# Tuning a minibinder against a Coprothermobacter amidase

The target was a family 4 N-acetylmuramoyl-L-alanine amidase from Coprothermobacter, possibly a single domain of it.

Target sequence: MWELTPDTKILSESKLTWLELQKGLKGTPMEVLAPTFVCAEKLSKVNALLLTSVAVLESGWGKSALSKRTKNLFGFQAYDRNPSGAKVFISYEEGIFFVAEYIRTRYATAGGAYYKGGTLKAMGSLWASDPQWTQKVCSVAATLRRRAQ

Starting binder: EDEDEDEDLSDESKREIKQVMRDALSGDPDARDFLEELLADDDDDDEEELEERLAKIVKAGSPELAKIVKAMAEAGEEAFDKFLKLLDKIKKR

All structures and outcomes here were predicted by computation, and none was measured in a laboratory.

## 1. L87I

The mutation L87I, in helix 5 of the binder, was predicted to strengthen binding. Leucine had rested against target C39 and L43, whereas isoleucine kept only L43. Binder F80 also lost target C39, and binder L84 lost target V38. Isoleucine preserves hydrophobic character while branching closer to the backbone, but these losses did not explain the gain. The candidate became the best design so far.

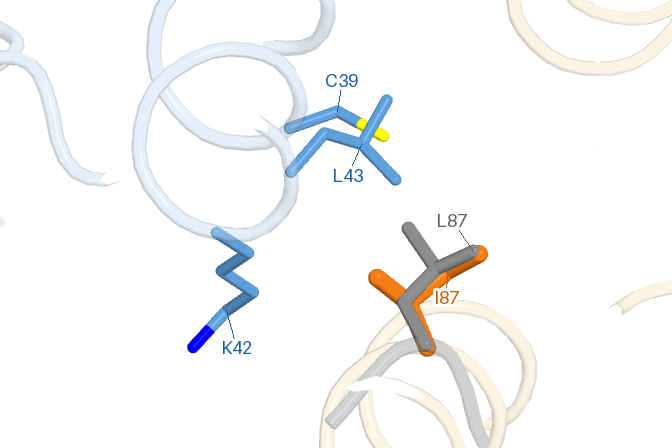
L87I beside target C39, K42 and L43, with the old side chain gray, the new one orange and target residues blue. Only one of the repeated predictions is pictured each time, with dashes for its possible hydrogen bonds; the discussion ignores those that don't recur across predictions.

## 2. F80T and K91G

With F80T and K91G, both in helix 5, predicted affinity rose. Threonine retained the phenylalanine's contacts with target W18 and P35. Lysine had lain against target L43 and hydrogen-bonded to its backbone; glycine instead made a backbone hydrogen bond to target K45.

Binder L84 traded target K42 for W18, I87 gained target C39, and V69 lost it. Smaller side chains may have let the helix settle differently, though neither mutation could be credited alone. Both were carried forward.

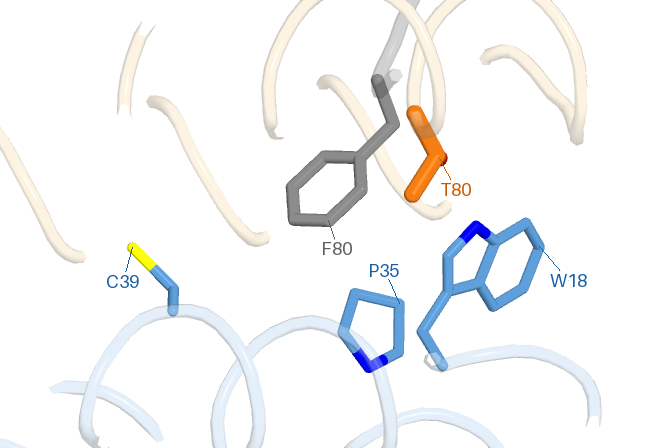
F80T with target W18, P35 and C39.

## 3. R32K

R32K, in helix 2, left predicted affinity essentially unchanged. Neither residue made lasting contact with the target, and the swap preserved the positive charge. The binder kept R32.

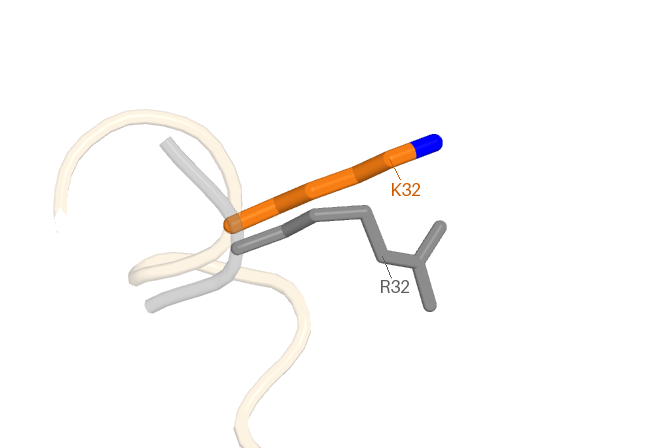
R32K, with no target residue close enough to draw.

## 4. L65T and D81V

Combining L65T in helix 4 with D81V in helix 5 was predicted to weaken binding greatly. Leucine had pressed against target F97, and aspartate had hydrogen-bonded to target W18. The candidate could not be placed reliably, so its contacts were unknown. Threonine offers an aromatic ring less hydrophobic surface, and valine's side chain cannot hydrogen-bond; either might have mattered. Both were discarded.

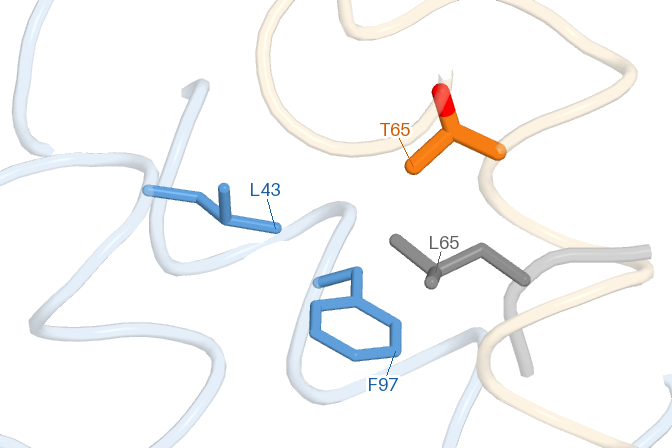
L65T near target L43 and F97, with the candidate laid onto the earlier design's pose.

## 5. P63H, K70R and L84M

A candidate carrying P63H and K70R in helix 4 and L84M in helix 5 ranked about level with the best design so far. Proline had grazed target E94, while histidine lay against target I90. Arginine kept the lysine's contact with target E93 and added a salt bridge. Methionine retained target C39 but exchanged W18 for P35 and K42. Gains and losses may have cancelled, and none of the mutations was kept.

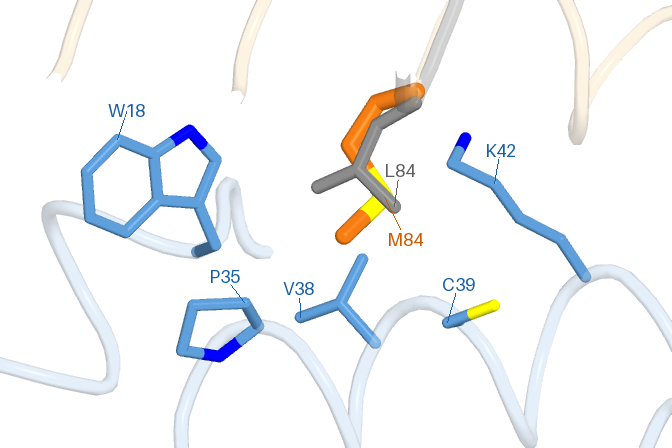
L84M among target W18, P35, V38, C39 and K42.

## 6. E77D

Shortening an acidic side chain in helix 5 through E77D made little difference to predicted binding. Glutamate had reached target W18 and L19, and aspartate reached only W18, suggesting that the L19 contact contributed little. E77 stayed.

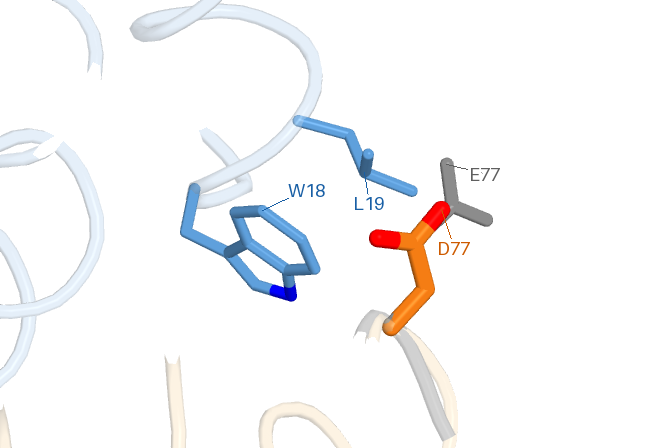
E77D next to target W18 and L19.

## 7. V58Q and E77D

When V58Q in helix 3 accompanied E77D, the modelled interface deteriorated sharply, leaving no trustworthy binding arrangement. Valine had sat against target L43, and glutamate against target W18 and L19. Since E77D alone had been tolerated, V58Q was the likelier cause, perhaps because a polar amide was a poor partner for leucine. The candidate was dropped.

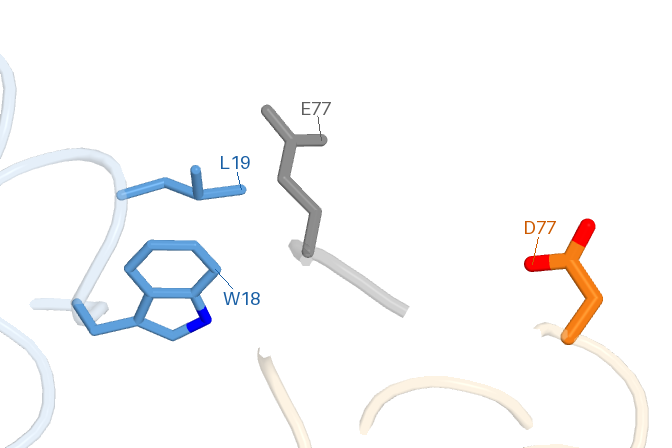
E77D near target W18 and L19, with the candidate superimposed on the earlier design's pose.

## 8. D81Y and D88S

The helix 5 pair D81Y and D88S ranked far worse than the best design so far. D81 had hydrogen-bonded to target W18, and D88 had formed a salt bridge with target K42. Tyrosine and serine only brushed those respective partners. The carboxylates probably supplied interactions that these neutral side chains could not match, although their separate contributions were unresolved. Both aspartates stayed.

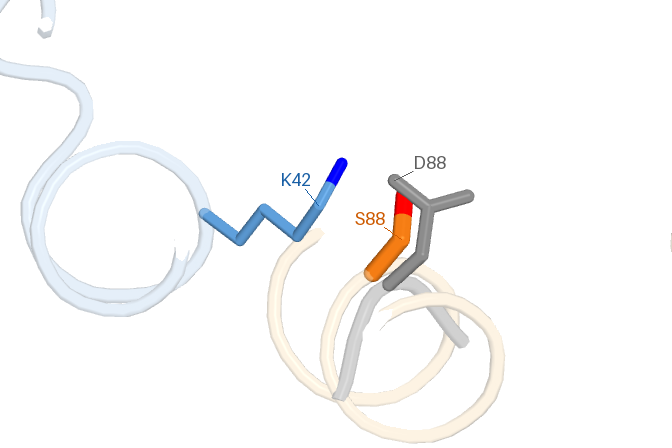
D88S opposite target K42.

## 9. I17L, P63A and I90V

The modelled interface improved with I17L in helix 1, P63A in helix 4 and I90V in helix 5. Binder position 17 remained clear of the target, position 63 still skimmed target E94, and position 90 still skimmed target L43. Elsewhere, binder L84 regained target V38. A subtle adjustment of the binder's fold was possible, but the contacts singled out no mutation. All three entered the best design so far.

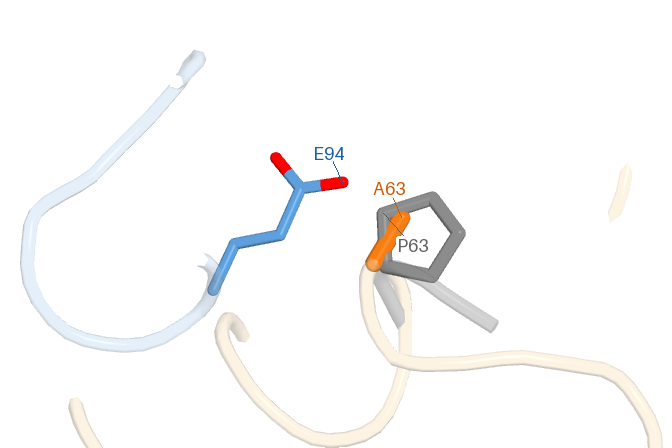
P63A near target E94.

## 10. L65R

On its own, L65R in helix 4 caused predicted affinity to fall steeply. Arginine kept the leucine's contact with target F97 and also reached L43. Binder S62 gained a hydrogen bond to the backbone of target F98, while binder L84 lost target V38. The cost of placing a charge between hydrophobic side chains probably outweighed the added contacts. Leucine was retained.

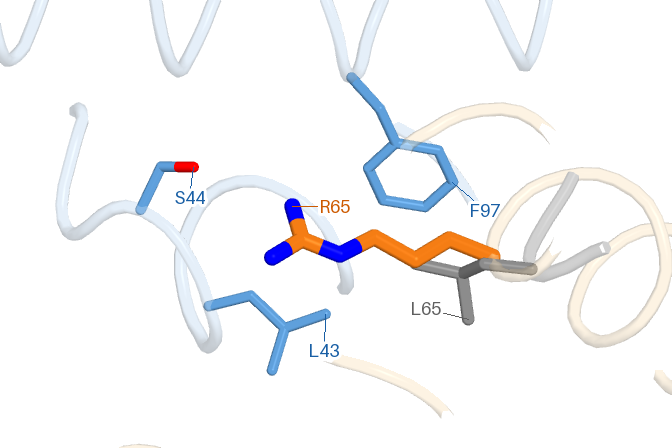
L65R with target L43, S44 and F97.

## 11. L65F and I87E

With L65F in helix 4 and I87E in helix 5, the binder was predicted to bind much more weakly, and its position on the target became uncertain. L65 had met target F97, while I87 had covered target C39, K42 and L43. Glutamate might pair with that lysine, but would bring charge against its nonpolar neighbours; phenylalanine might have been too bulky. These possibilities could not be separated, and neither mutation was kept.

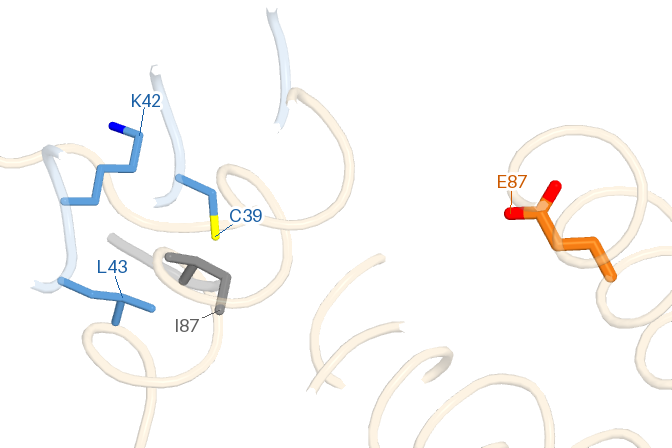
I87E near target C39, K42 and L43, with the candidate overlaid on the earlier design's pose.

## 12. E77W, D88Y and G91Y

Introducing E77W, D88Y and G91Y along helix 5 was predicted to weaken binding severely. The original residues had provided contact with target W18 and L19, the salt bridge to target K42, and the backbone hydrogen bond to target K45, respectively. No dependable model of the new complex emerged. Crowding by the aromatic rings and loss of negative charge were both plausible causes. The candidate was set aside.

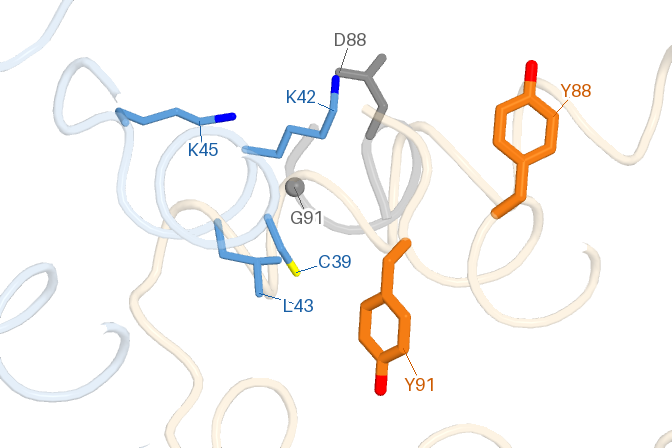
D88Y and G91Y near target C39, K42, L43 and K45, with the candidate laid onto the earlier design's pose.

## 13. Q19K

Predicted affinity held steady with Q19K in helix 1. Neither glutamine nor lysine engaged the target consistently, so the added charge apparently had little to act on. The best design so far was unchanged.

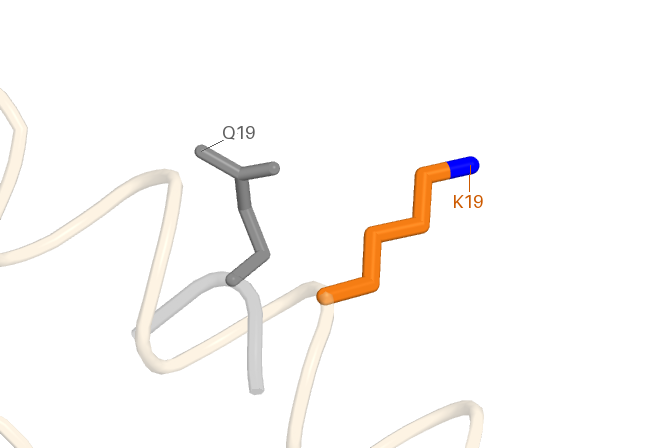
Q19K, with no target residue near enough to show.

## 14. L65I and A73H

Together, L65I and A73H in helix 4 ranked about the same as the best design so far. Isoleucine preserved the contact with target F97. Alanine had only grazed target V32 and P35, whereas histidine lay against both and W18, hydrogen-bonding to target Q22 and the V32 backbone. Binder L84 gained target P35, and V69 lost target T36. The new hydrogen bonds may merely have repaid the cost of removing water from polar groups. The pair was not adopted.

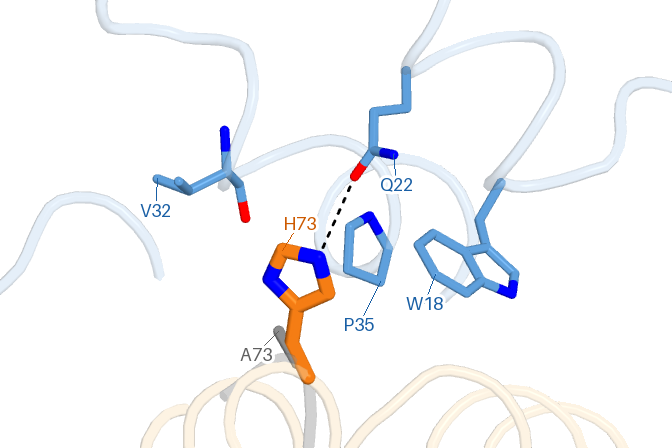
A73H among target W18, Q22, V32 and P35.

## 15. L65I

Tested alone, L65I neither strengthened nor weakened predicted binding appreciably. Isoleucine met target F97 from helix 4 as leucine had, consistent with a site suited to a medium-sized aliphatic side chain. The mutation was not carried forward from this candidate.

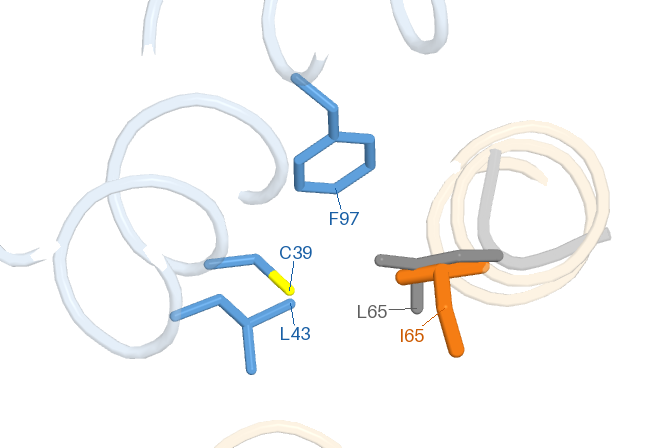
L65I with target C39, L43 and F97.

## 16. L84M

The single mutation L84M, in helix 5, ranked far worse. Methionine kept the leucine's contacts with target W18, V38 and C39 and added K42. Binder I87 lost target L43, while binder L65 gained it.

The longer, more flexible side chain may have disturbed its neighbours' fit. Yet L84M had been tolerated in candidate 5, with companion mutations and an earlier background, so its cost appeared to depend on context. L84 remained.

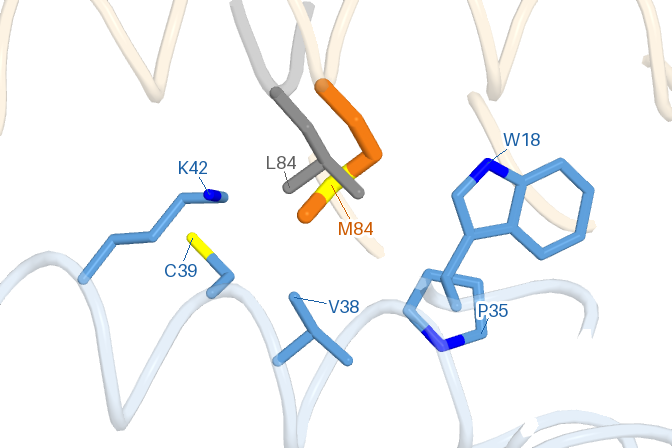
L84M surrounded by target W18, P35, V38, C39 and K42.

## 17. V58W and D88Y

Predicted affinity fell a long way with V58W in helix 3 and D88Y in helix 5. Tryptophan extended the valine's contact with target L43 to S44, F97 and E101, hydrogen-bonding to the last. Tyrosine still touched target K42 but could not form the aspartate's salt bridge. Binder L84 shifted from target V38 to P35. The lost charge pair, the added bulk or both may have been responsible, and the candidate was rejected.

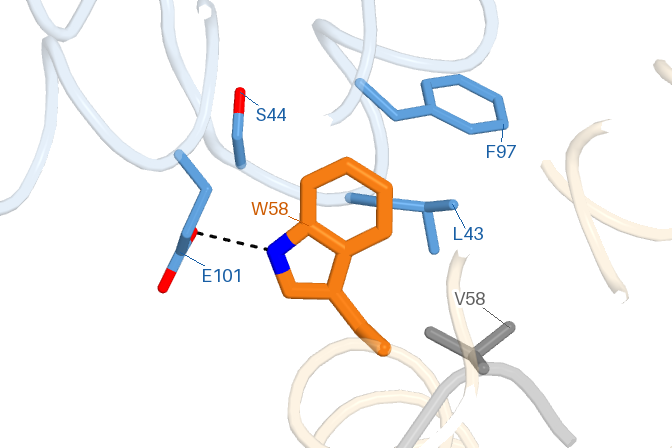
V58W against target L43, S44, F97 and E101.

## 18. L39E and L65I

Pairing L39E in helix 2 with L65I in helix 4 was predicted to strengthen binding. Binder position 39 had no persistent target contact before or after. Isoleucine now reached target C39 and L43 as well as F97, while binder S62 lost F97.

Because L65I alone had been neutral, the gain seemed to require L39E, perhaps through an indirect effect on how the helices sat. L39E was never tested alone. Both mutations were kept.

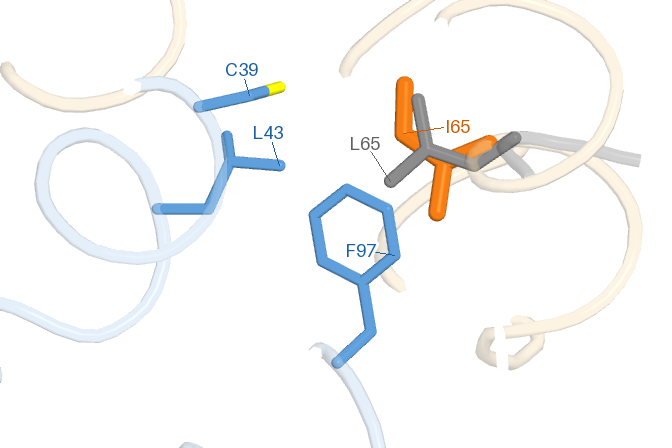
L65I alongside target C39, L43 and F97.

## The final design and what the target wants

Candidate 18 was the best design overall, ranking far better than the start, with a confidently predicted interface. It carried I17L, L39E, P63A, L65I, F80T, L87I, I90V and K91G.

Final binder: EDEDEDEDLSDESKRELKQVMRDALSGDPDARDFLEELEADDDDDDEEELEERLAKIVKAGSAEIAKIVKAMAEAGEEATDKFLKLIDKVGKR

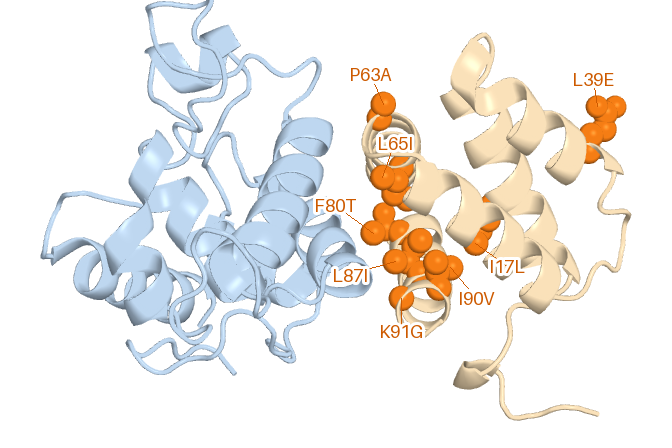
The whole final complex, with the target pale blue, the binder pale orange and side chains that differ from the start as orange spheres.

The predictions favored aliphatic side chains over the target's hydrophobic patch around C39, L43 and F97. Binder V58, I65, V69, L84 and I87 carried this part of the interface, with the small A66 also against F97. Position 65 accepted leucine or isoleucine, position 87 did better with isoleucine, and leucine was the safer choice at 84.

Around that patch, the favored designs kept binder D81 hydrogen-bonded to target W18 and D88 paired with target K42. Every candidate replacing either aspartate ranked far worse, though each carried other mutations too. Threonine at 80 and glycine at 91 were favored as a pair, the former meeting target W18 and P35 and the latter bonding through its backbone to K45. Binder positions 70, 73 and 77 were more forgiving.

The predictions argued against charge at binder position 65 and, less directly, against polar groups at 58 and 87 or large aromatics in place of the interface aspartates. Extra contacts alone were a poor guide: several candidates added them without any rise in predicted affinity.